Target, the acid stress-induced BolA-like protein IbaG/YrbA from Gammaproteobacteria: MSADEVKALLEQALPDTTFEVEGGGAKFSVRAIGDIFAGKRPVQRQQTIYGVLNDKIASGEIHAVTMALFTPDEWSAQEN

Starting nanobody, numbered sequentially like the target: QVQLVESGGGSVQAGGSLRLSCVASGDTDYIAAFGWFRQAPGKEREGVAALHLVINATYYADSVKGRFTVSLDNAKNTVYLQMNSLKPEDTALYYCAASREVTLGVLPIEEYQYWGQGTQVTVSA

A model of the two together, with the target as the first chain:
């Protein structure tokens, strides 16, 4: 899969979340910014993203994904 | 950076048990997998057990299935390896490792980014 295809899957499933996806072949890095992560621990945030991609991971079209997952407030705090 | 510190190694007779601990500290929030590896003298480092946090799955080498159990205490950021029915062939330096990769199935050794210094396990006949 391409990074653009992975991004499209994520955007289709989670339209209120902002995504940046890098990588190619079968390994990708995902950065996501969204209110959907509020009140969730890191593993629960990762599970949200995994749930969108799990069919592609199971098929081997995606081997592995690293994730950086922020609320908008958390993302804004990084810039300061 | 993530720091991993193993403990619980030692000497035991065949048939005995040991419990290894691995305390994780530092930037641990997005660790997706922990693994236990071992290296016997003159051999390559090999995977023994893995715990994948996101999918909540465990994996074991065939040589240890039914004898070893990997677990996590989230409150203590501590990964355990319970080793029962130990054999002389289990003698090795045991390493704790961690990865940020989210995947299904076994992660290759090169996809673990963080490593402890190891703890020695010696099983005498």
């Amino acid at each position: 899969m391409s990074a653009d295809e992975v991004k499209a899957l994520l955007e289709q499933a989670l339209p209120d979340t902002t995504f940046e996806v890098e990588g190619g072949g079968a390994k990708f890095s995902v950065r996501a910014i969204g209110d959907i992560f509020a009140g969730k621990r890191p593993v629960q945030r990762q599970q949200t993203i995994y749930g969108v991609l799990n069919d592609k991971i199971a098929s081997g079209e995606i081997h592995a994904v690293t994730m950086a997952l922020f609320t908008p407030d958390e993302w804004s705090a990084q810039e300061n | 950076q993530v720091q991993l510190v193993e403990s619980g190694g030692g000497s035991v007779q065949a048939g005995g048990s040991l419990r290894l601990s691995c305390v994780a500290s530092g930037d641990t929030d997005y660790i997706a997998a922990f693994g236990w590896f071992r290296q016997a003298p003159g051999k390559e480092r090999e995977g023994v057990a893995a715990l994948h946090l996101v999918i909540n799955a465990t994996y074991y080498a065939d040589s240890v299935k039914g004898r070893f159990t990997v677990s996590l205490d989230n409150a203590k950021n501590t990964v355990y390896l319970q080793m029962n029915s130990l054999k002389p062939e289990d003698t090795a330096l045991y390493y704790c490792a961690a990865s940020r990769e989210v995947t299904l199935g076994v992660l290759p050794i090169e996809e673990y980014q963080y490593w402890g210094q190891g703890t020695q396990v010696t099983v005498s006949a």

The site spans the target's helical residues Pro42, Gln46, Gln47, Tyr50, Ile57 and Ala58, its loop residue His63, and its strand residues Lys27, Ala64 to Met67, and Leu69. The nanobody's CDR1 lies by Pro42, CDR2 by Tyr50, and CDR3 along the strand around Val65. Every structure and binding effect described here is computed, not measured. Each trial is compared with the parent, the best design up to that point.

The first trial changes Asp29 to Asn, Tyr30 to Met, Arg100 to Glu and Thr103 to Ile, and underperforms badly in silico. No reliable complex emerges. In the parent, Tyr30 rests against target Pro42, Gln46 and Leu69, and Thr103 hydrogen-bonds to the backbone of target His63. Removing both the ring and the threonine hydroxyl may weaken two separate anchors.

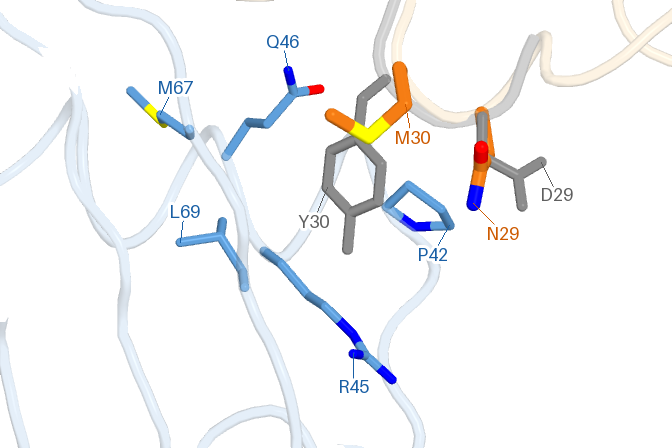
Tyr30 to Met and Asp29 to Asn, overlaid on the parent's pose near target Pro42, Gln46 and Leu69, with old side chains gray, new ones orange and target residues blue. Throughout, dashed lines are the polar contacts of just the one model drawn; the description keeps to bonds found in a majority of the models.

Asp29 to Tyr, Val54 to Thr, Glu101 to Asn and Thr103 to Leu are together predicted to be severely damaging. The nanobody's placement becomes uncertain. Asparagine cannot reproduce Glu101's salt bridge to target Lys27, and threonine brings a hydroxyl to where Val54 meets target Gln46, Gln47 and Tyr50. Either could contribute.

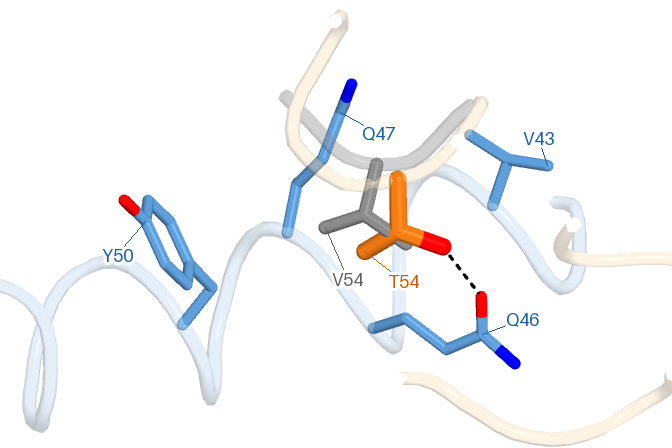
Val54 to Thr, beside target Gln46, Gln47 and Tyr50.

With Asp29 to Ser and Tyr30 to Val, the design underperforms the parent in silico by a wide margin. Ser29 still touches target Pro42, but Val30 makes no lasting contact, probably being too short to span Pro42 and Leu69. Farther away, Glu101 loses its salt bridge to target Lys27 and Glu111 its hydrogen bond to target His63.

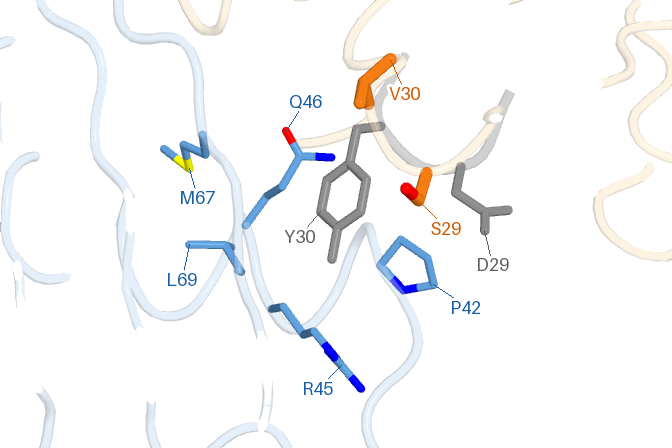
Tyr30 to Val and Asp29 to Ser, near target Pro42, Gln46 and Leu69.

Combining Thr28 to Leu, Asp29 to Leu, Ala32 to Pro and Arg100 to Lys is predicted to be highly damaging. The contacts do not explain it: Leu29 still meets target Pro42, and the other positions stay marginal or clear of the target. Proline might distort CDR1, since it restricts the backbone and lacks an amide hydrogen.

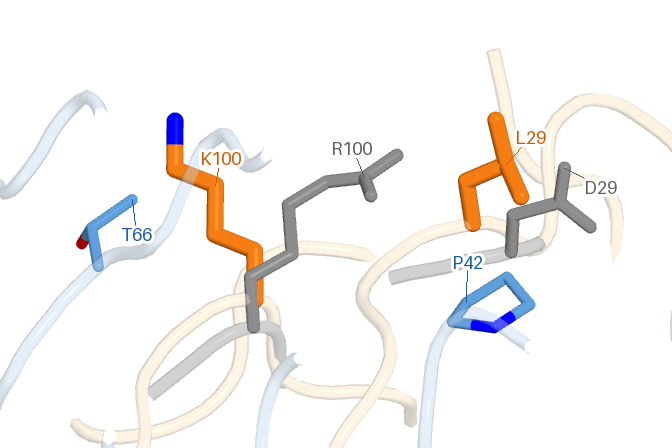
Asp29 to Leu and Arg100 to Lys, with target Pro42 and Thr66.

Asp29 to Ala with Gly105 to Tyr outperforms the starting design in silico and becomes the parent. Ala29 keeps the contact with target Pro42 without setting a charge against its nonpolar ring. Tyr105 reaches target His63, where glycine made no steady contact, and Glu111 also settles against that histidine while giving up its salt bridge to target Lys27. Both substitutions plausibly help, though neither is tested alone.

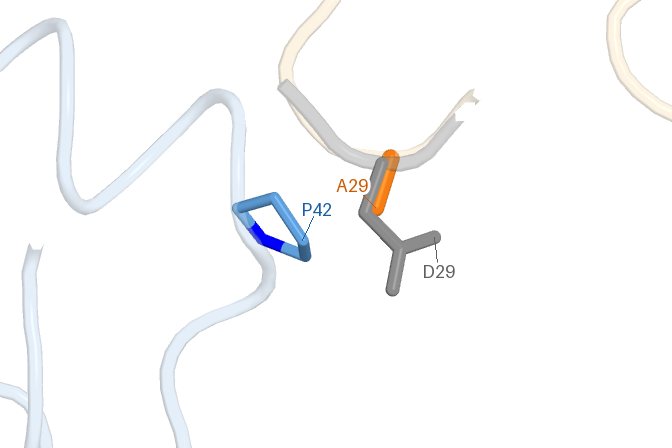
Asp29 to Ala, next to target Pro42.

Tyr30 to Trp and Arg100 to Lys are predicted to be tolerated, with no real gain, so the parent stays. The larger ring adds contact with target Met67 and Ala68, but tyrosine's hydrogen bond to the target Leu69 backbone is gone. Lys100, like arginine, only grazes the strand. Leu104 leaves target Ile57 and Tyr105 leaves target His63, so gains and losses may cancel.

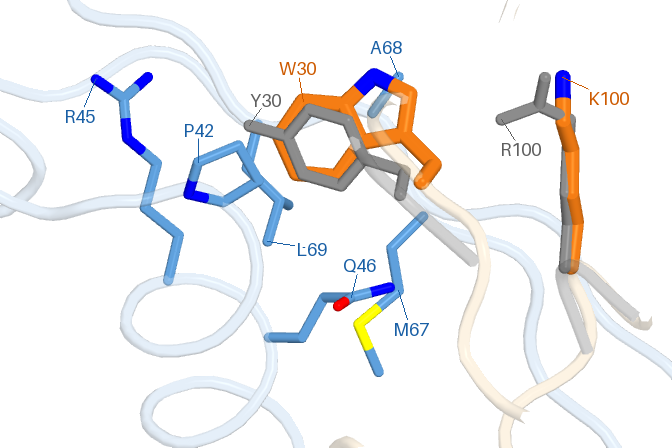
Tyr30 to Trp and Arg100 to Lys, with target Pro42, Gln46, Met67, Ala68 and Leu69.

A trial of Tyr30 to Trp, Leu53 to Asn, Tyr105 to Phe and Glu111 to Leu underperforms sharply in silico. Trp30 covers the usual patch, though without the backbone hydrogen bond to target Gln46. Neither Phe105 nor Leu111 holds target His63, and Thr103 loses its bond to that residue's backbone. Since leucine cannot hydrogen-bond as Glu111 did, a loosened hold on His63 is a likely contributor.

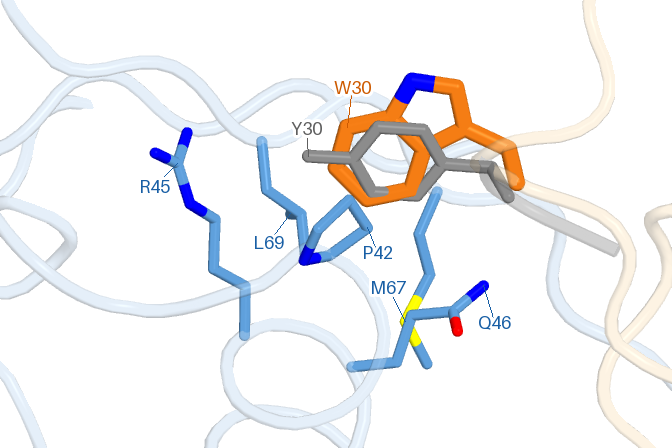
Tyr30 to Trp, among target Pro42, Gln46 and Leu69.

The combination of Tyr30 to Phe, Ile55 to Val, Tyr105 to Phe and Glu111 to Asp is predicted to be tolerated, roughly matching the parent without replacing it. Phe30 preserves the ring contacts, suggesting that the hydroxyl is dispensable, and Val55 still meets target Tyr50. Phe105 again misses target His63, but Asp111 keeps the hydrogen bond to it. That retained carboxylate may help explain the contrast with the previous trial.

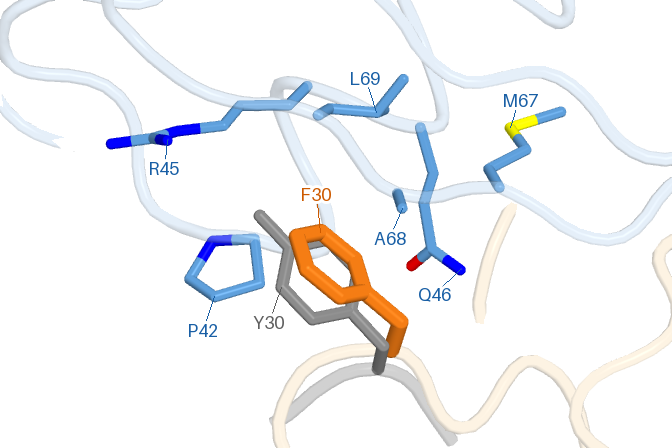
Tyr30 to Phe, with target Pro42, Gln46, Ala68 and Leu69.

Pairing Tyr30 to Trp with Phe34 to Tyr is predicted to be damaging. Trp30 retains the contacts with target Pro42, Gln46 and Leu69, minus the hydroxyl's hydrogen bond, and residue 34 stays off the target. Because tryptophan was accepted alongside Lys100, the added hydroxyl at 34 may be disturbing the nanobody's own packing.

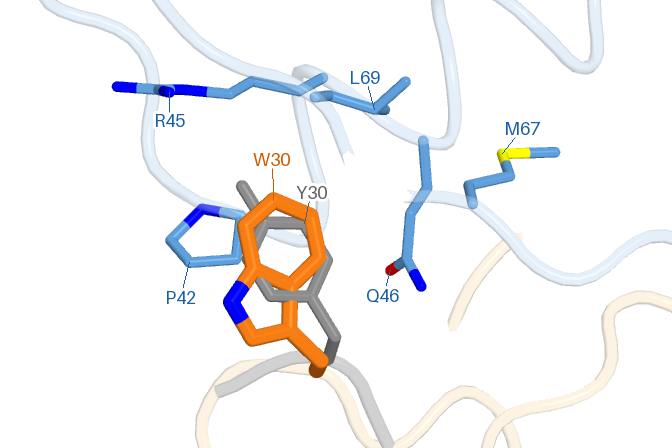
Tyr30 to Trp, facing target Pro42, Gln46 and Leu69.

Tyr30 to Ile, Val54 to Tyr, Glu101 to Met and Val102 to Ser underperform heavily in silico. The model finds no dependable binding arrangement. The set removes the CDR1 ring and the charge facing target Lys27, adds bulk by target Gln47, and puts a polar group where Val102 nestles against target Tyr50 and Met67. The individual effects cannot be separated.

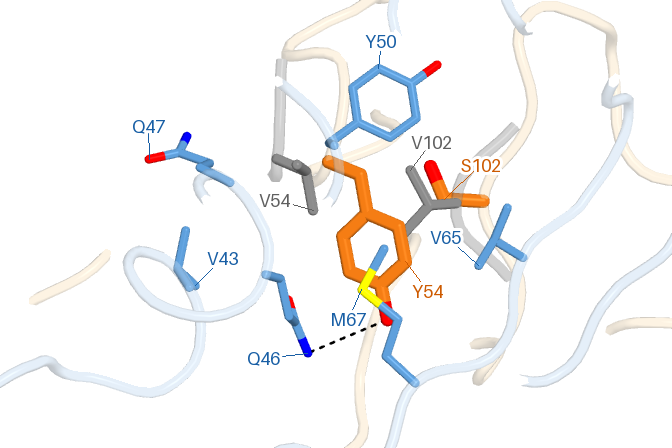
Val54 to Tyr and Val102 to Ser, with target Gln47, Tyr50, Val65 and Met67.

Changing Ala29 to Pro, Ala32 to Tyr, Leu53 to Met and Tyr105 to Ser is predicted to be very damaging. The pose is left unresolved. Ala32 only skims target Gln46 in the parent, yet there may be no room for a ring there. Proline could also reshape CDR1, and serine offers far less surface to target His63.

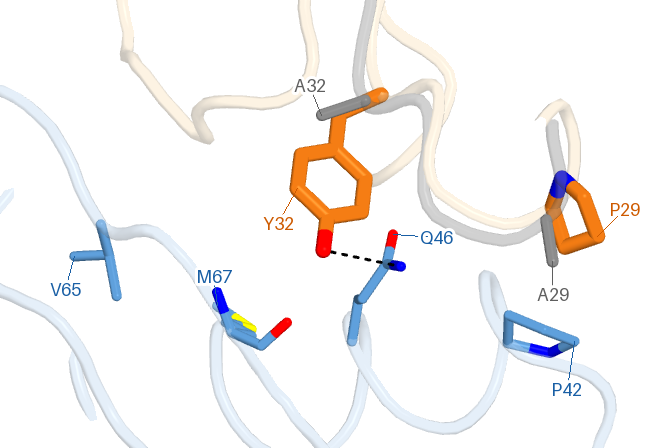
Ala32 to Tyr and Ala29 to Pro, near target Pro42, Gln46 and Met67.

The variant with Ala29 to Ser, Tyr30 to Arg, Val54 to Leu and Glu101 to Thr greatly underperforms in silico. It too lacks a trustworthy pose. Arginine brings a flexible, charged chain to the largely nonpolar surface of target Pro42 and Leu69, while threonine cannot form a salt bridge with target Lys27. Both seem poor matches.

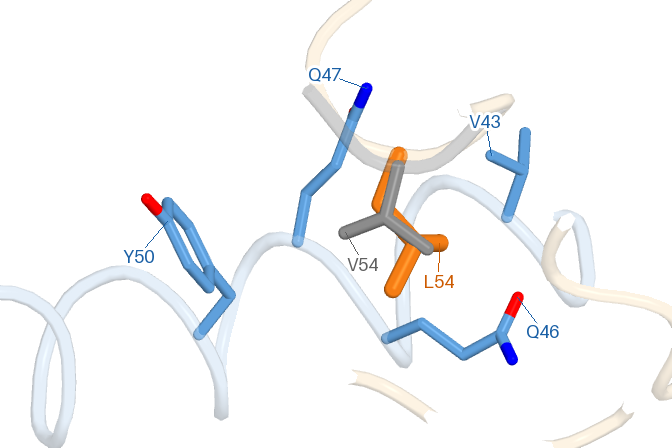
Val54 to Leu, superimposed on the parent's pose beside target Gln46, Gln47 and Tyr50.

Together, Tyr30 to Trp, Ile55 to Ala, Arg100 to Lys and Tyr105 to Arg are predicted to be strongly damaging. Trp30 and Ala55 keep their target neighbors, but Arg105 makes no steady contact and Leu104 slips off target Ile57. Trp30 with Lys100 was tolerated, which points to position 55, position 105 or both. A positive charge may be unwelcome near target His63 and Lys27.

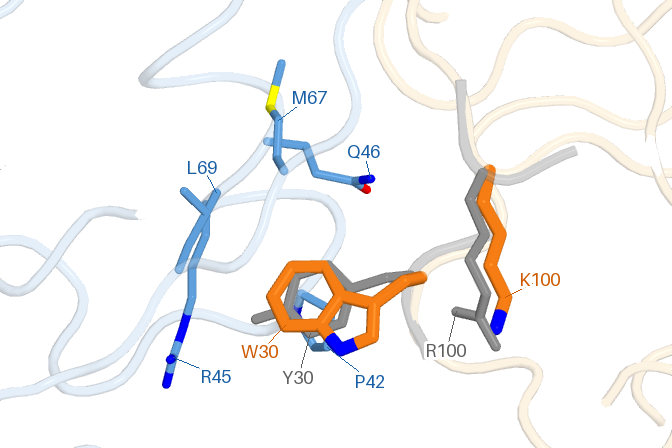
Tyr30 to Trp and Arg100 to Lys, with target Pro42, Gln46, Met67 and Leu69.

Ala29 to Val, Tyr30 to Met, Arg100 to Gln and Leu104 to Tyr leave the design underperforming markedly in silico. Met30 reaches target Gln46, Met67 and Leu69 but misses Pro42, suggesting that a flexible chain is a poor stand-in for a ring. Tyr104 touches target Ile57 and Ala58, yet Tyr105 comes away from target His63 and Thr103 loses its hydrogen bond there.

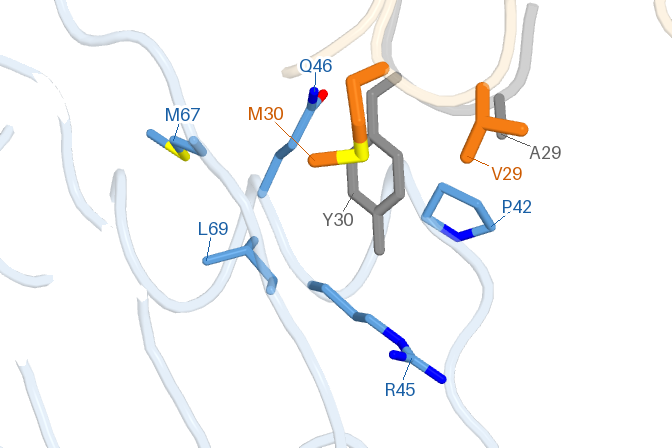
Tyr30 to Met and Ala29 to Val, with target Pro42, Gln46, Met67 and Leu69.

Val54 to Thr, Glu101 to Asp, Thr103 to Asp and Leu104 to Gly are predicted to be deeply damaging. No convincing complex is modelled. Asp101 keeps the charge but has less reach toward target Lys27, Asp103 lacks a hydroxyl to offer the target His63 backbone, and glycine removes the side chain that met target Ile57. CDR3 probably loses much of its grip.

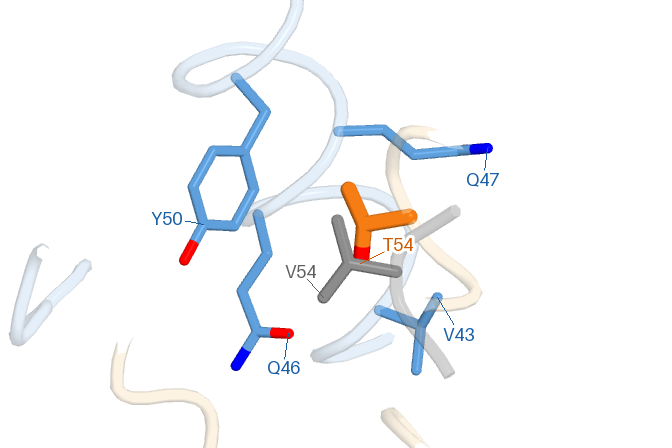
Val54 to Thr, facing target Val43, Gln46, Gln47 and Tyr50.

Tyr30 to Trp, Ala33 to Ile, Ile55 to Ala and Pro108 to Glu are jointly predicted to be advantageous, and this design becomes the parent. Trp30 keeps the ring contacts and Ala55 still touches target Tyr50. Glu111 regains its salt bridge to target Lys27, and the backbone hydrogen bond to target Gln47 shifts from Val54 to Leu53. Ile33 and Glu108 make no steady target contact but may reposition the loops. Trp30 and Ala55 also appeared together in a much poorer design, so their value seems to depend on context.

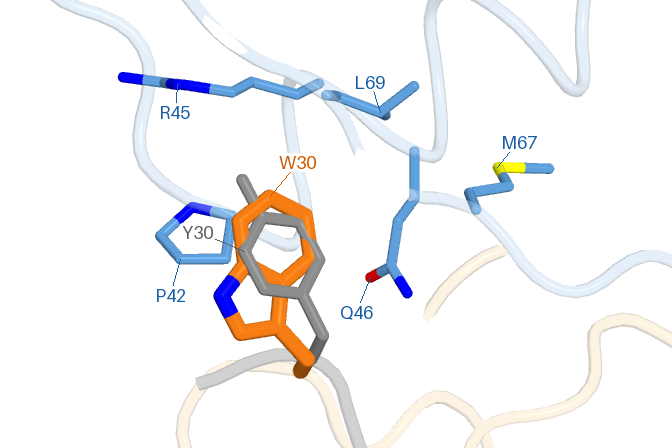
Tyr30 to Trp, alongside target Pro42, Gln46 and Leu69.

With Val54 to Leu and Leu104 to Lys, the variant underperforms its new parent in silico. Leu54 keeps valine's neighbors, and the binder's His52 gains contact with target Tyr50. Lys104 hydrogen-bonds to the backbone of target Ala58 but abandons Ile57, while Glu101 loses its salt bridge to target Lys27. These polar and nonpolar losses apparently outweigh the new contacts.

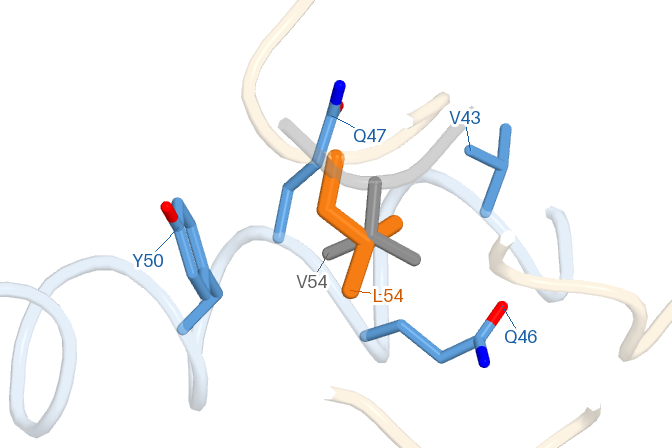
Val54 to Leu, with target Gln46, Gln47 and Tyr50.

Trp30 to Glu plus Val102 to Ala is predicted to be severely damaging. Glu30 merely brushes the patch that tryptophan covered. Ala102 keeps its backbone hydrogen bond with target Val65 and still meets Tyr50, but no longer reaches Met67, and Leu104 loses target Ala58. Reduced nonpolar packing is the likely cost.

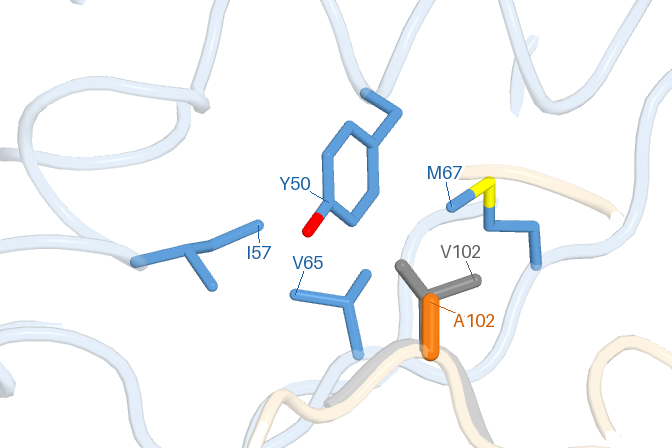
Val102 to Ala, with target Tyr50, Val65 and Met67.

The best design overall carries Asp29 to Ala, Tyr30 to Trp, Ala33 to Ile, Ile55 to Ala, Gly105 to Tyr and Pro108 to Glu. It far outperforms the start in silico, and its interface is predicted with confidence.

Final sequence: QVQLVESGGGSVQAGGSLRLSCVASGDTAWIAIFGWFRQAPGKEREGVAALHLVANATYYADSVKGRFTVSLDNAKNTVYLQMNSLKPEDTALYYCAASREVTLYVLEIEEYQYWGQGTQVTVSA

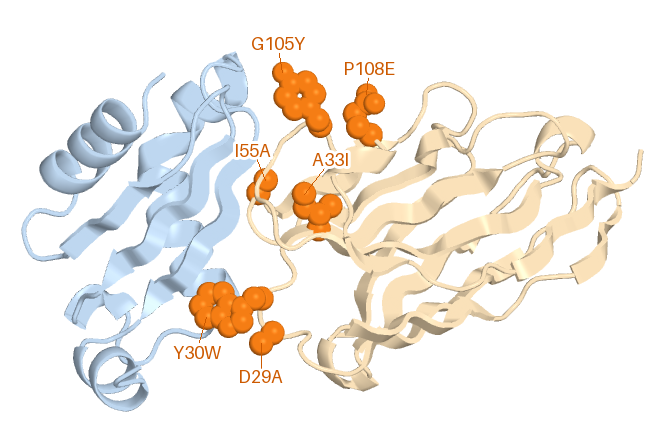
The whole final complex, with the target pale blue, the nanobody pale orange and the side chains that differ from the start as orange spheres.

The predictions favor an aromatic ring at binder position 30, covering target Pro42, Gln46 and Leu69, with a small, uncharged neighbor at 29. Tyr, Phe and Trp can each serve, whereas every design with a nonaromatic residue at 30 fares much worse. In CDR2, they favor Val54 against target Gln46, Gln47 and Tyr50, while position 55 can be as small as alanine.

In CDR3, the favored pattern is Glu101 for target Lys27, Val102 for target Tyr50 and Met67 with backbone pairing to Val65, and Leu104 for target Ile57 and Ala58. Target His63 is best served by Thr103, Tyr105 and an acidic residue at 111, where glutamate can also reach Lys27. The changes to avoid are proline at 29 or 32, a positive charge at 104 or 105, and any loss of the ring at 30 or the acids at 101 and 111. Because substitutions always come in groups, each of these preferences is an inference from combined effects.